# Mutating a nanobody at its interface with a Kribbella resolvase-like protein

The nanobody covered a surface made mostly of loops and helices on its target, a resolvase-like protein from Kribbella. There, a loop displaying tyrosine, proline and tryptophan lay near a partly hydrophobic helix face, with charged and polar groups around them. All structures and binding outcomes described here were computed, not measured.

Target sequence: MSTGRTSDIEEHGRSAIGDRPPVALGYVRRYPWMKEIEFEILQRRLADVASQHGRTLGTVHIEKQRTEPRAFAALLTELKDLPSPAVIVPSKTHLGRWDLPDSKYAELRQATGAEVIVADGFP

Starting nanobody sequence: EVQLQASGGGLVQAGGSLRLSCAASGRTFSNYVMAWFRQAPGKEREFVTAIGPDGDDPSYTDSVKGRFTISRDNAKNTVYLEMNSLKPEDTAVYYCATGKYTIFIPLFEPDDYDYWGQGTQVTVSS

Residues are numbered sequentially along each chain, without an antibody numbering scheme. Every mutation was in the nanobody, and each candidate was built from and compared with the reference, meaning the best design so far.

## D54L/D57V/S59M/L107P

In CDR2, Asp54 grazed target Lys35, while Asp57 and Ser59 rested on target Pro32. In CDR3, Leu107 lay against target Tyr31 and shared a backbone hydrogen bond with it. With D54L/D57V/S59M/L107P, predicted affinity decreased.

Binder Met59 reached target Tyr31 and binder Pro107 reached target Trp33, but the backbone bond disappeared. Proline has no amide hydrogen to donate, so this loss may have outweighed the added packing.

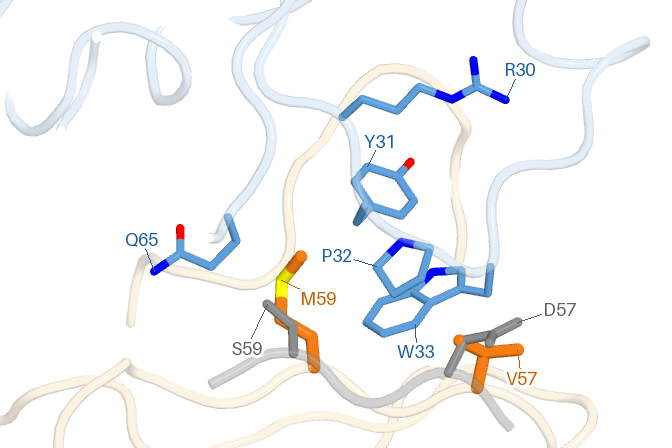
S59M and D57V near target Tyr31, Pro32 and Trp33, with old side chains in gray, new ones in orange and target residues in blue. In every panel, a dashed line is a polar contact in that particular model; the discussion ignores those that don't recur across predictions.

## P58A/S59H/P106L/D112Q

Binder Pro58 and Ser59 bordered target Pro32. Binder Pro106 contacted target Tyr31, Thr93 and His94, and Asp112 hydrogen-bonded to that same threonine. P58A/S59H/P106L/D112Q caused a large decrease in predicted affinity.

No reliable binding arrangement emerged. Removing a rigid proline and a charged hydrogen-bond partner may have unsettled CDR3, but no single mutation could be blamed.

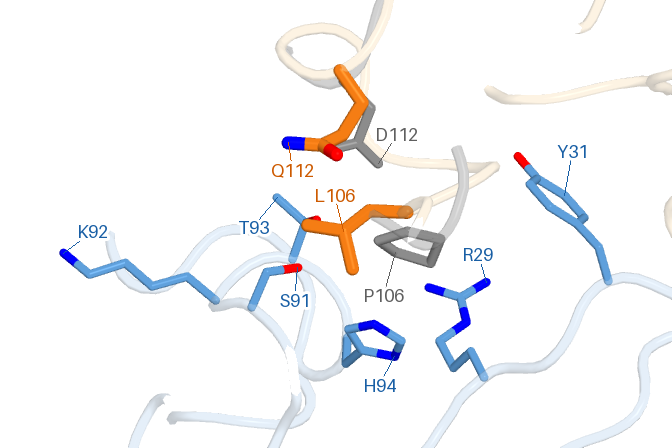
P106L and D112Q, laid onto the earlier design's pose, near target Tyr31, Thr93 and His94.

## P53W/P58T/I103P/E109D

Binder Pro53 and Pro58 brushed target Trp33 and Pro32, respectively. Ile103 leaned on target Glu38 and Leu42, and Glu109 formed a salt bridge with target Arg29. Predicted affinity fell sharply with P53W/P58T/I103P/E109D.

The complex was too uncertain to interpret. In general, proline restricts the backbone, and aspartate keeps glutamate's charge with less reach; either could have mattered.

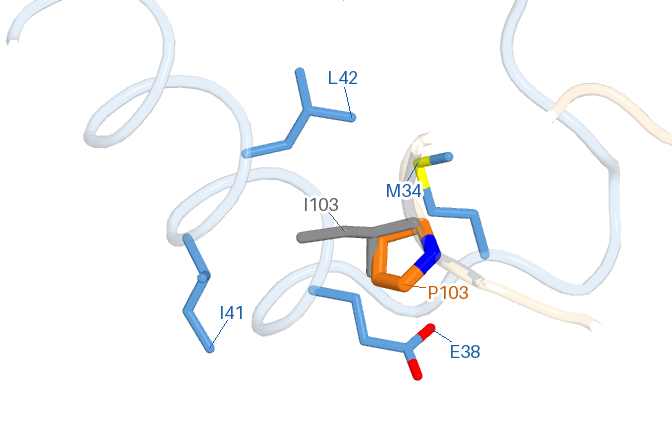
I103P beside target Met34, Glu38, Ile41 and Leu42.

## Y101G

Y101G removed a CDR3 side chain that lay against target Trp33 and Glu38 and hydrogen-bonded to the latter. Predicted affinity decreased.

Glycine kept no lasting contact with the target. The cost could have come from the lost interactions, from glycine's extra backbone freedom, or both.

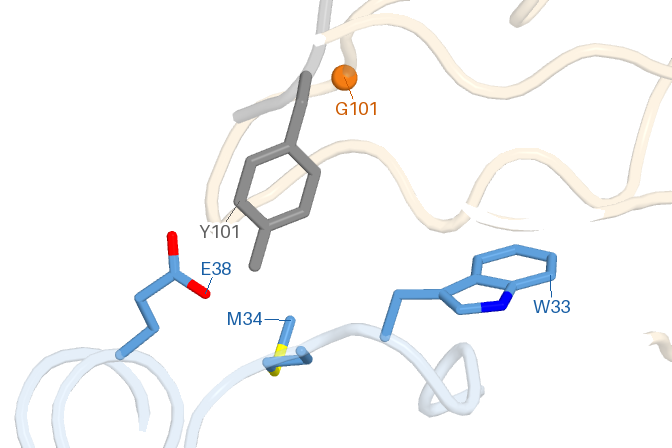
Y101G near target Trp33, Met34 and Glu38.

## S59K/I103F/F108W/D112S

Binder Ser59, Ile103 and Asp112 contacted the target's Pro32, Leu42 and Thr93, respectively, while Phe108 lay against target Arg29 and Tyr31. S59K/I103F/F108W/D112S greatly decreased predicted affinity.

The nanobody could not be placed with confidence. Bulkier side chains at binder positions 103 and 108 might have crowded sites that were already filled.

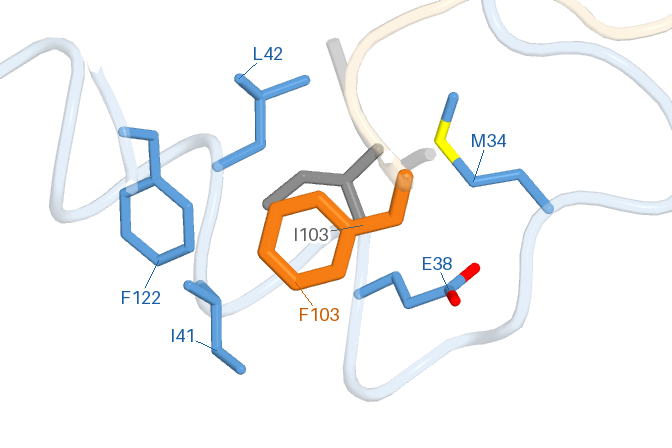
I103F among target Met34, Glu38, Ile41 and Leu42.

## V33Q/I51L/D57H/F108R

Binder Val33 supported target Trp33, which Ile51 only skimmed. Asp57 met target Pro32, and Phe108 met target Arg29 and Tyr31. A steep decrease in predicted affinity followed V33Q/I51L/D57H/F108R.

Without a dependable pose, the reasons remained tentative. The new arginine might have repelled target Arg29, and polar glutamine might have suited the tryptophan less than valine did.

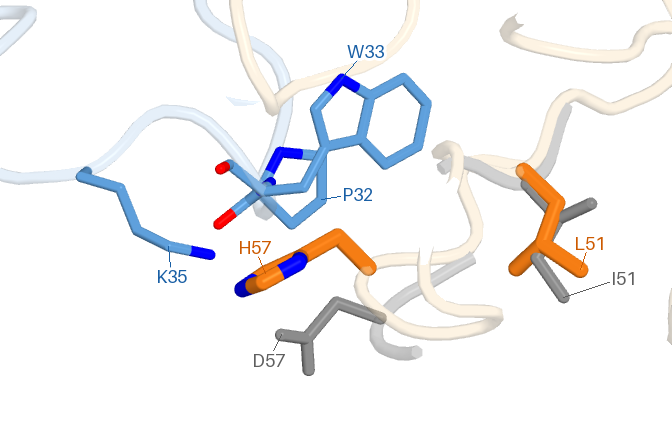
D57H and I51L, laid onto the earlier design's pose, near target Pro32, Trp33 and Lys35.

## I51V/D54N/D57E/F108Y

I51V/D54N/D57E/F108Y altered light contacts with target Trp33 and Lys35, and firmer ones with target Pro32, Arg29 and Tyr31. Predicted affinity was essentially unchanged, so the starting design remained the reference.

Binder Glu57 still met target Pro32, and Tyr108 still covered target Arg29 and Tyr31, though without the backbone hydrogen bond. Similar side chains apparently did similar work.

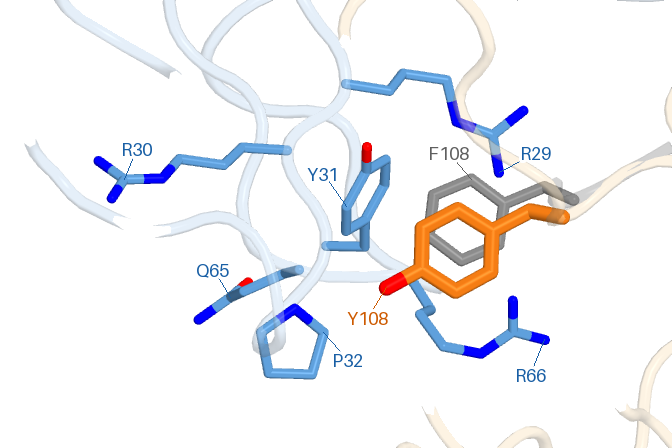
F108Y near target Arg29, Tyr31 and Arg66.

## V33A/Y101F/F108Y/D112K

Binder Val33 touched target Trp33, and Phe108 touched target Arg29 and Tyr31. Binder Tyr101 and Asp112 hydrogen-bonded to target Glu38 and Thr93, respectively. With V33A/Y101F/F108Y/D112K, predicted affinity dropped far below the reference.

No trustworthy complex was obtained. Trimming a hydrophobic contact, deleting a hydroxyl and reversing a charge may together have been too disruptive.

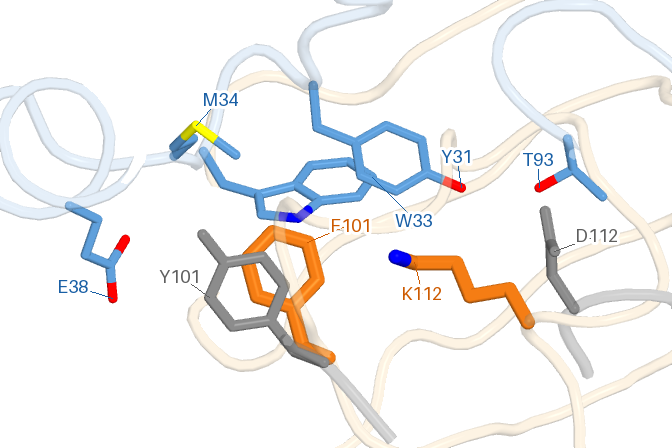
Y101F and D112K, laid onto the earlier design's pose, near target Trp33, Glu38 and Thr93.

## I105R

I105R replaced a CDR3 isoleucine that only brushed target Tyr31, Ser91, His94 and Asp120. Predicted affinity held about level, and the mutation was set aside.

Arginine made similarly faint contacts and formed no salt bridge with target Asp120. A nearby opposite charge did not guarantee pairing.

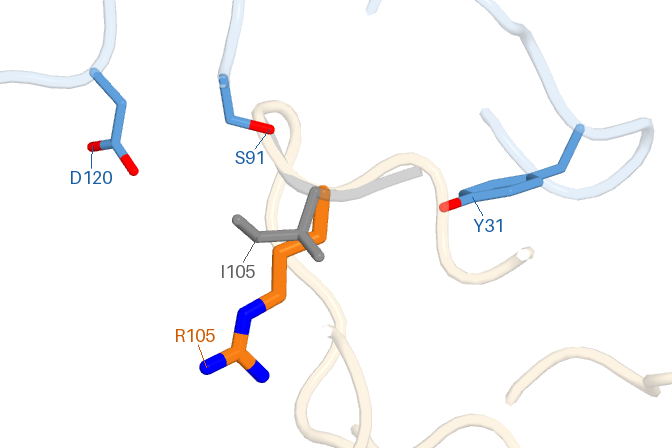
I105R near target Tyr31, Ser91 and Asp120.

## I105K

I105K put lysine in place of the same loosely engaged isoleucine. There was no appreciable change in predicted affinity, and the reference stood.

Lysine skimmed target Tyr31, Ser91 and His94, while binder Leu107 gained contact with target Trp33. The side chain at binder position 105 seemed to contribute little.

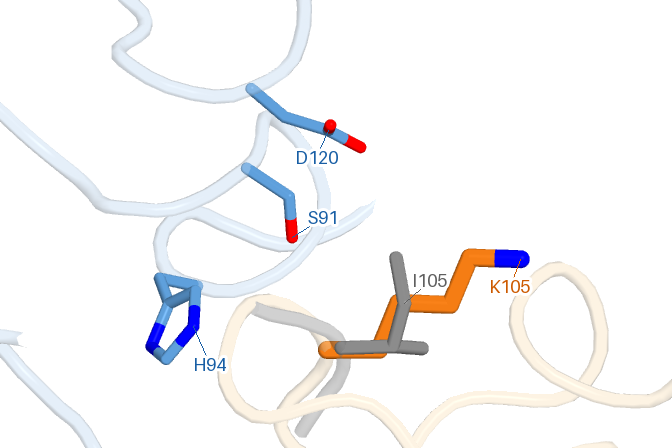
I105K near target Ser91, His94 and Asp120.

## S59Y

Binder Ser59 sat against target Pro32. Enlarging it through S59Y left predicted affinity about the same, and the mutation was not kept.

Tyrosine met the same proline and found no additional partner, which probably explained why its extra surface brought no benefit.

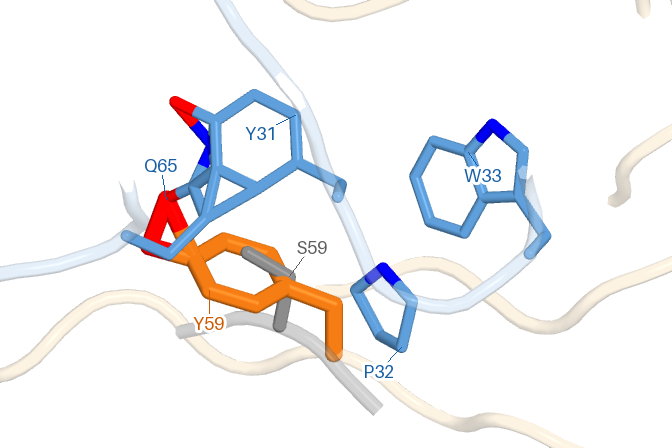
S59Y beside target Tyr31, Pro32 and Trp33.

## P58A

P58A, this time alone, replaced the CDR2 proline that grazed target Pro32. Predicted affinity increased, and this candidate became the reference.

Alanine only brushed target Pro32 and Trp33, so contacts did not explain the gain; a less constrained backbone may have helped. The earlier candidate containing P58A had thus hidden a favorable mutation within an unfavorable combination.

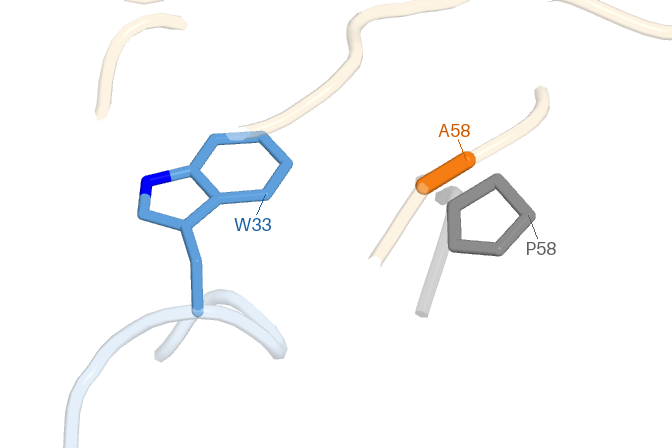
P58A near target Trp33.

## D56S/G99V/T102N/F108T

Binder Asp56, Gly99 and Thr102 had no persistent target contacts, whereas Phe108 now lay against target Arg29, Tyr31 and Arg66. D56S/G99V/T102N/F108T increased predicted affinity, and all four mutations were carried forward.

Binder Asn102 made a backbone hydrogen bond with target Tyr31, and Thr108 hydrogen-bonded to target Arg29. Binder Ile103, Pro106 and Leu107 gained packing against target Ile41, Arg29 and Trp33, respectively, although binder Phe47 and Ala50 lost contacts. CDR3 seemed to settle more closely, with the credit belonging to the group.

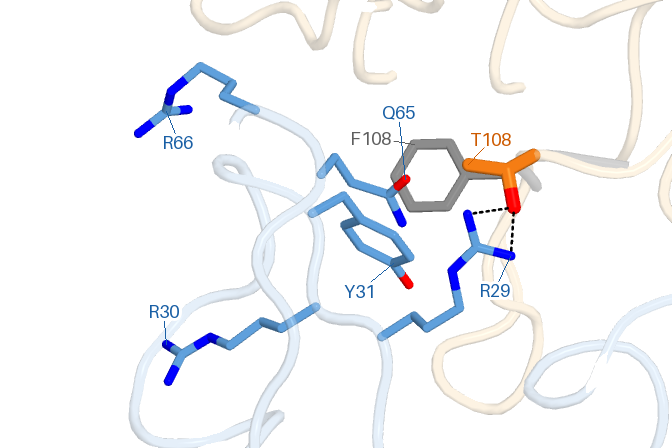
F108T near target Arg29, Tyr31 and Arg66.

## I105R

In the updated reference, binder Ile105 still only skimmed target Tyr31, Ser91 and His94. I105R left predicted affinity roughly where it was and was not adopted.

Arginine kept those faint contacts. Binder Ala50 regained target Trp33 and Tyr101 hydrogen-bonded to target Tyr31, showing that added contacts need not improve a prediction.

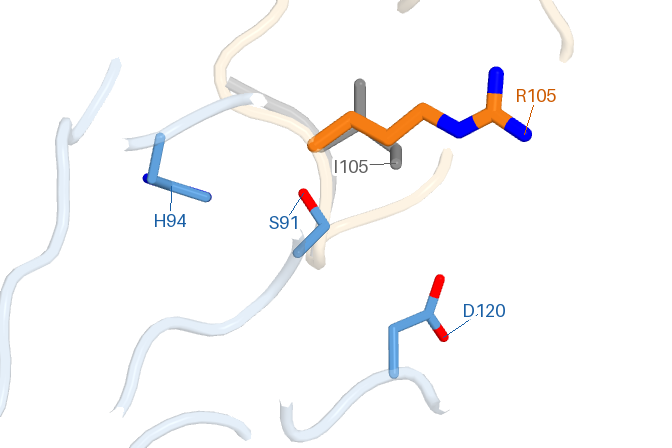
I105R beside target Ser91, His94 and Asp120.

## A58T/N102S/F104Y/T108P

Binder Ala58 was peripheral, but Asn102 and Thr108 hydrogen-bonded to target Tyr31 and Arg29, respectively. Phe104 nestled against target Leu42, Arg45 and Pro90. Predicted affinity decreased greatly with A58T/N102S/F104Y/T108P.

Binder Tyr104 preserved the phenylalanine's contacts and added target Asp120. However, binder Ser102 and Pro108 lost their predecessors' hydrogen bonds, with the proline resting on target Arg66 instead. Those losses offered a plausible explanation.

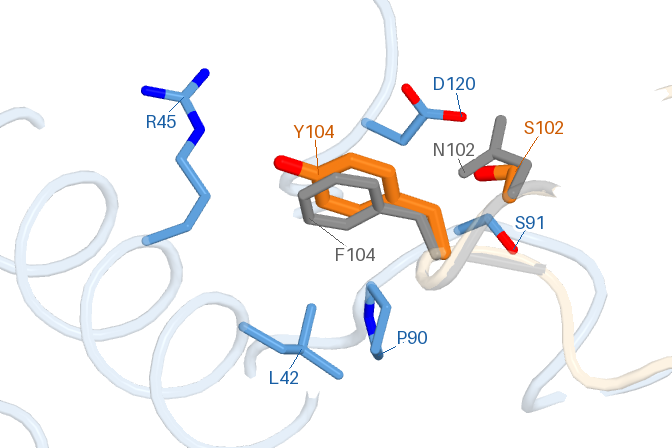
F104Y and N102S with target Leu42, Arg45, Pro90 and Asp120.

## I103P/P106F/T108Q/D112Y

Binder Ile103 covered target Glu38, Ile41 and Leu42, and Pro106 met target Arg29, Thr93 and His94. Thr108 and Asp112 hydrogen-bonded to target Arg29 and Thr93, respectively. I103P/P106F/T108Q/D112Y lowered predicted affinity.

Binder Phe106 added packing against target Tyr31 and a backbone bond to target Thr93. Yet binder Pro103 largely withdrew from the helix, and Gln108 and Tyr112 lost the earlier hydrogen bonds, probably outweighing the gains.

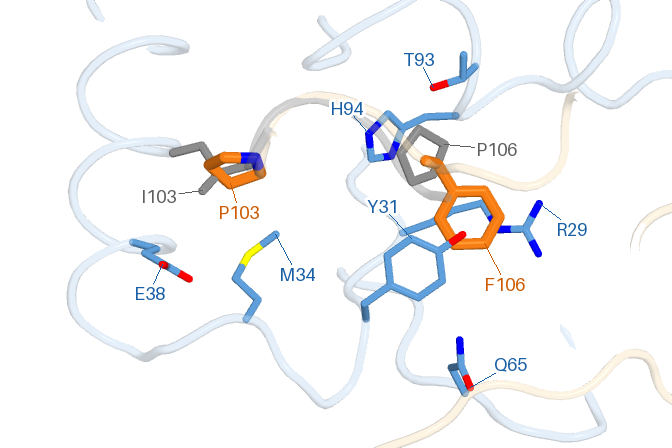
P106F and I103P near target Tyr31, Glu38, Thr93 and His94.

## F29I/Y101D/I105R/P110E

Binder Phe29 and Pro110 lacked stable target contacts, and Ile105 had only faint ones. Tyr101 lay against target Tyr31, Trp33 and Glu38, hydrogen-bonding to the last. Predicted affinity rose with F29I/Y101D/I105R/P110E, making this the new reference.

The contacts did not readily explain the increase. Binder Asp101 put a negative charge near target Glu38, normally a liability, while binder Ile29, Arg105 and Glu110 made little or no contact. Framework Phe47 did regain target Arg66. Altered loop shape may have compensated, but Y101D itself was not shown to help.

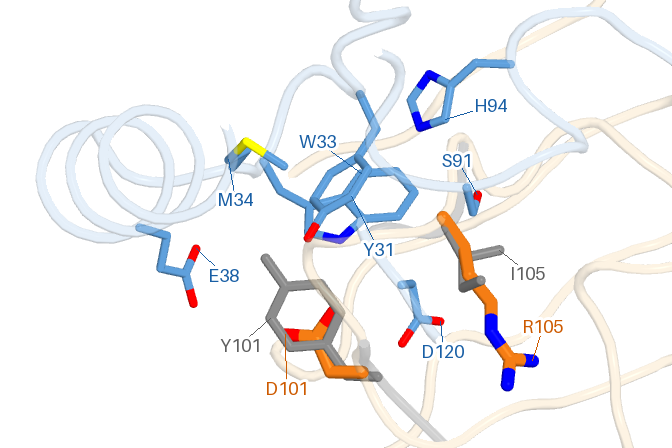
Y101D and I105R near target Tyr31, Trp33, Glu38 and His94.

## G52V/D101F/T108Q/E109W

Binder Gly52 grazed target Trp33, and Asp101 sat near target Glu38. Binder Thr108 and Glu109 held target Arg29 through a hydrogen bond and a salt bridge. G52V/D101F/T108Q/E109W produced a large decrease in predicted affinity.

Binder Val52, Phe101 and Trp109 all packed against the target, and the like-charge pairing vanished. However, both polar links to target Arg29 were lost, as was binder Asp62's hydrogen bond to target Thr67. Hydrophobic bulk apparently could not replace them.

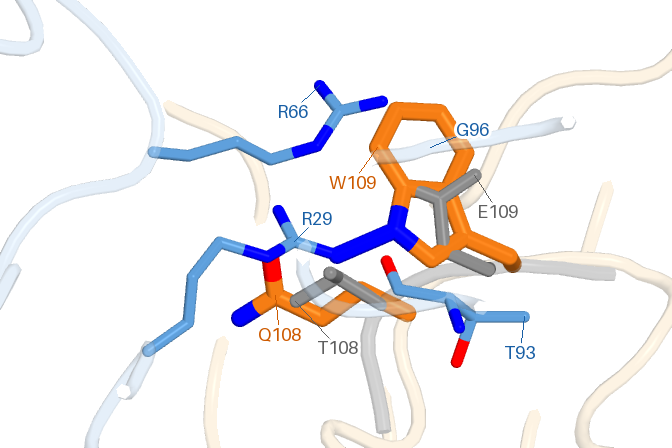
E109W and T108Q near target Arg29, Arg66, Thr93 and Gly96.

## The resulting design and what the target favored

The best design carried F29I/D56S/P58A/G99V/Y101D/T102N/I105R/F108T/P110E. Its predicted affinity was far above that of the starting nanobody, and its interface was modelled with confidence.

Final sequence: EVQLQASGGGLVQAGGSLRLSCAASGRTISNYVMAWFRQAPGKEREFVTAIGPDGSDASYTDSVKGRFTISRDNAKNTVYLEMNSLKPEDTAVYYCATVKDNIFRPLTEEDDYDYWGQGTQVTVSS

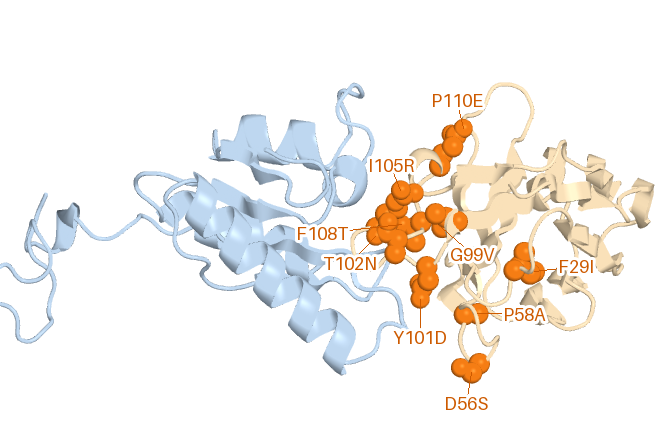
The whole final complex, with the target in pale blue, the binder in pale orange and side chains that differ from the start as orange spheres.

The predictions favored a hydrophobic center in CDR3. Binder Ile103 lay against target Glu38 and Leu42, while Phe104 met target Leu42, Arg45, Pro90 and Asp120 and made backbone hydrogen bonds to target Ser91 and His94. Binder Pro106 rested on target Arg29, Thr93 and His94, Leu107 covered target Tyr31 and Trp33, and Val33 of CDR1 supported that tryptophan.

Around this center, they favored well-matched polar groups: a small hydrogen-bonding side chain at binder position 108 and glutamate at 109 for target Arg29, and aspartate at 112 for target Thr93. From the framework, Glu44, Phe47 and Asp62 engaged target Arg97, Arg66 and Thr67, respectively. Alanine was preferred to proline at binder position 58, whereas 59 tolerated tyrosine and 105 tolerated a positive charge.

The predictions disfavored glycine at binder position 101, along with combinations that introduced proline at 103, 107 or 108 or replaced Glu109 or Asp112. Because most mutations came in groups, these were tendencies, but added bulk at the expense of existing hydrogen bonds and salt bridges repeatedly went with lower predicted affinity.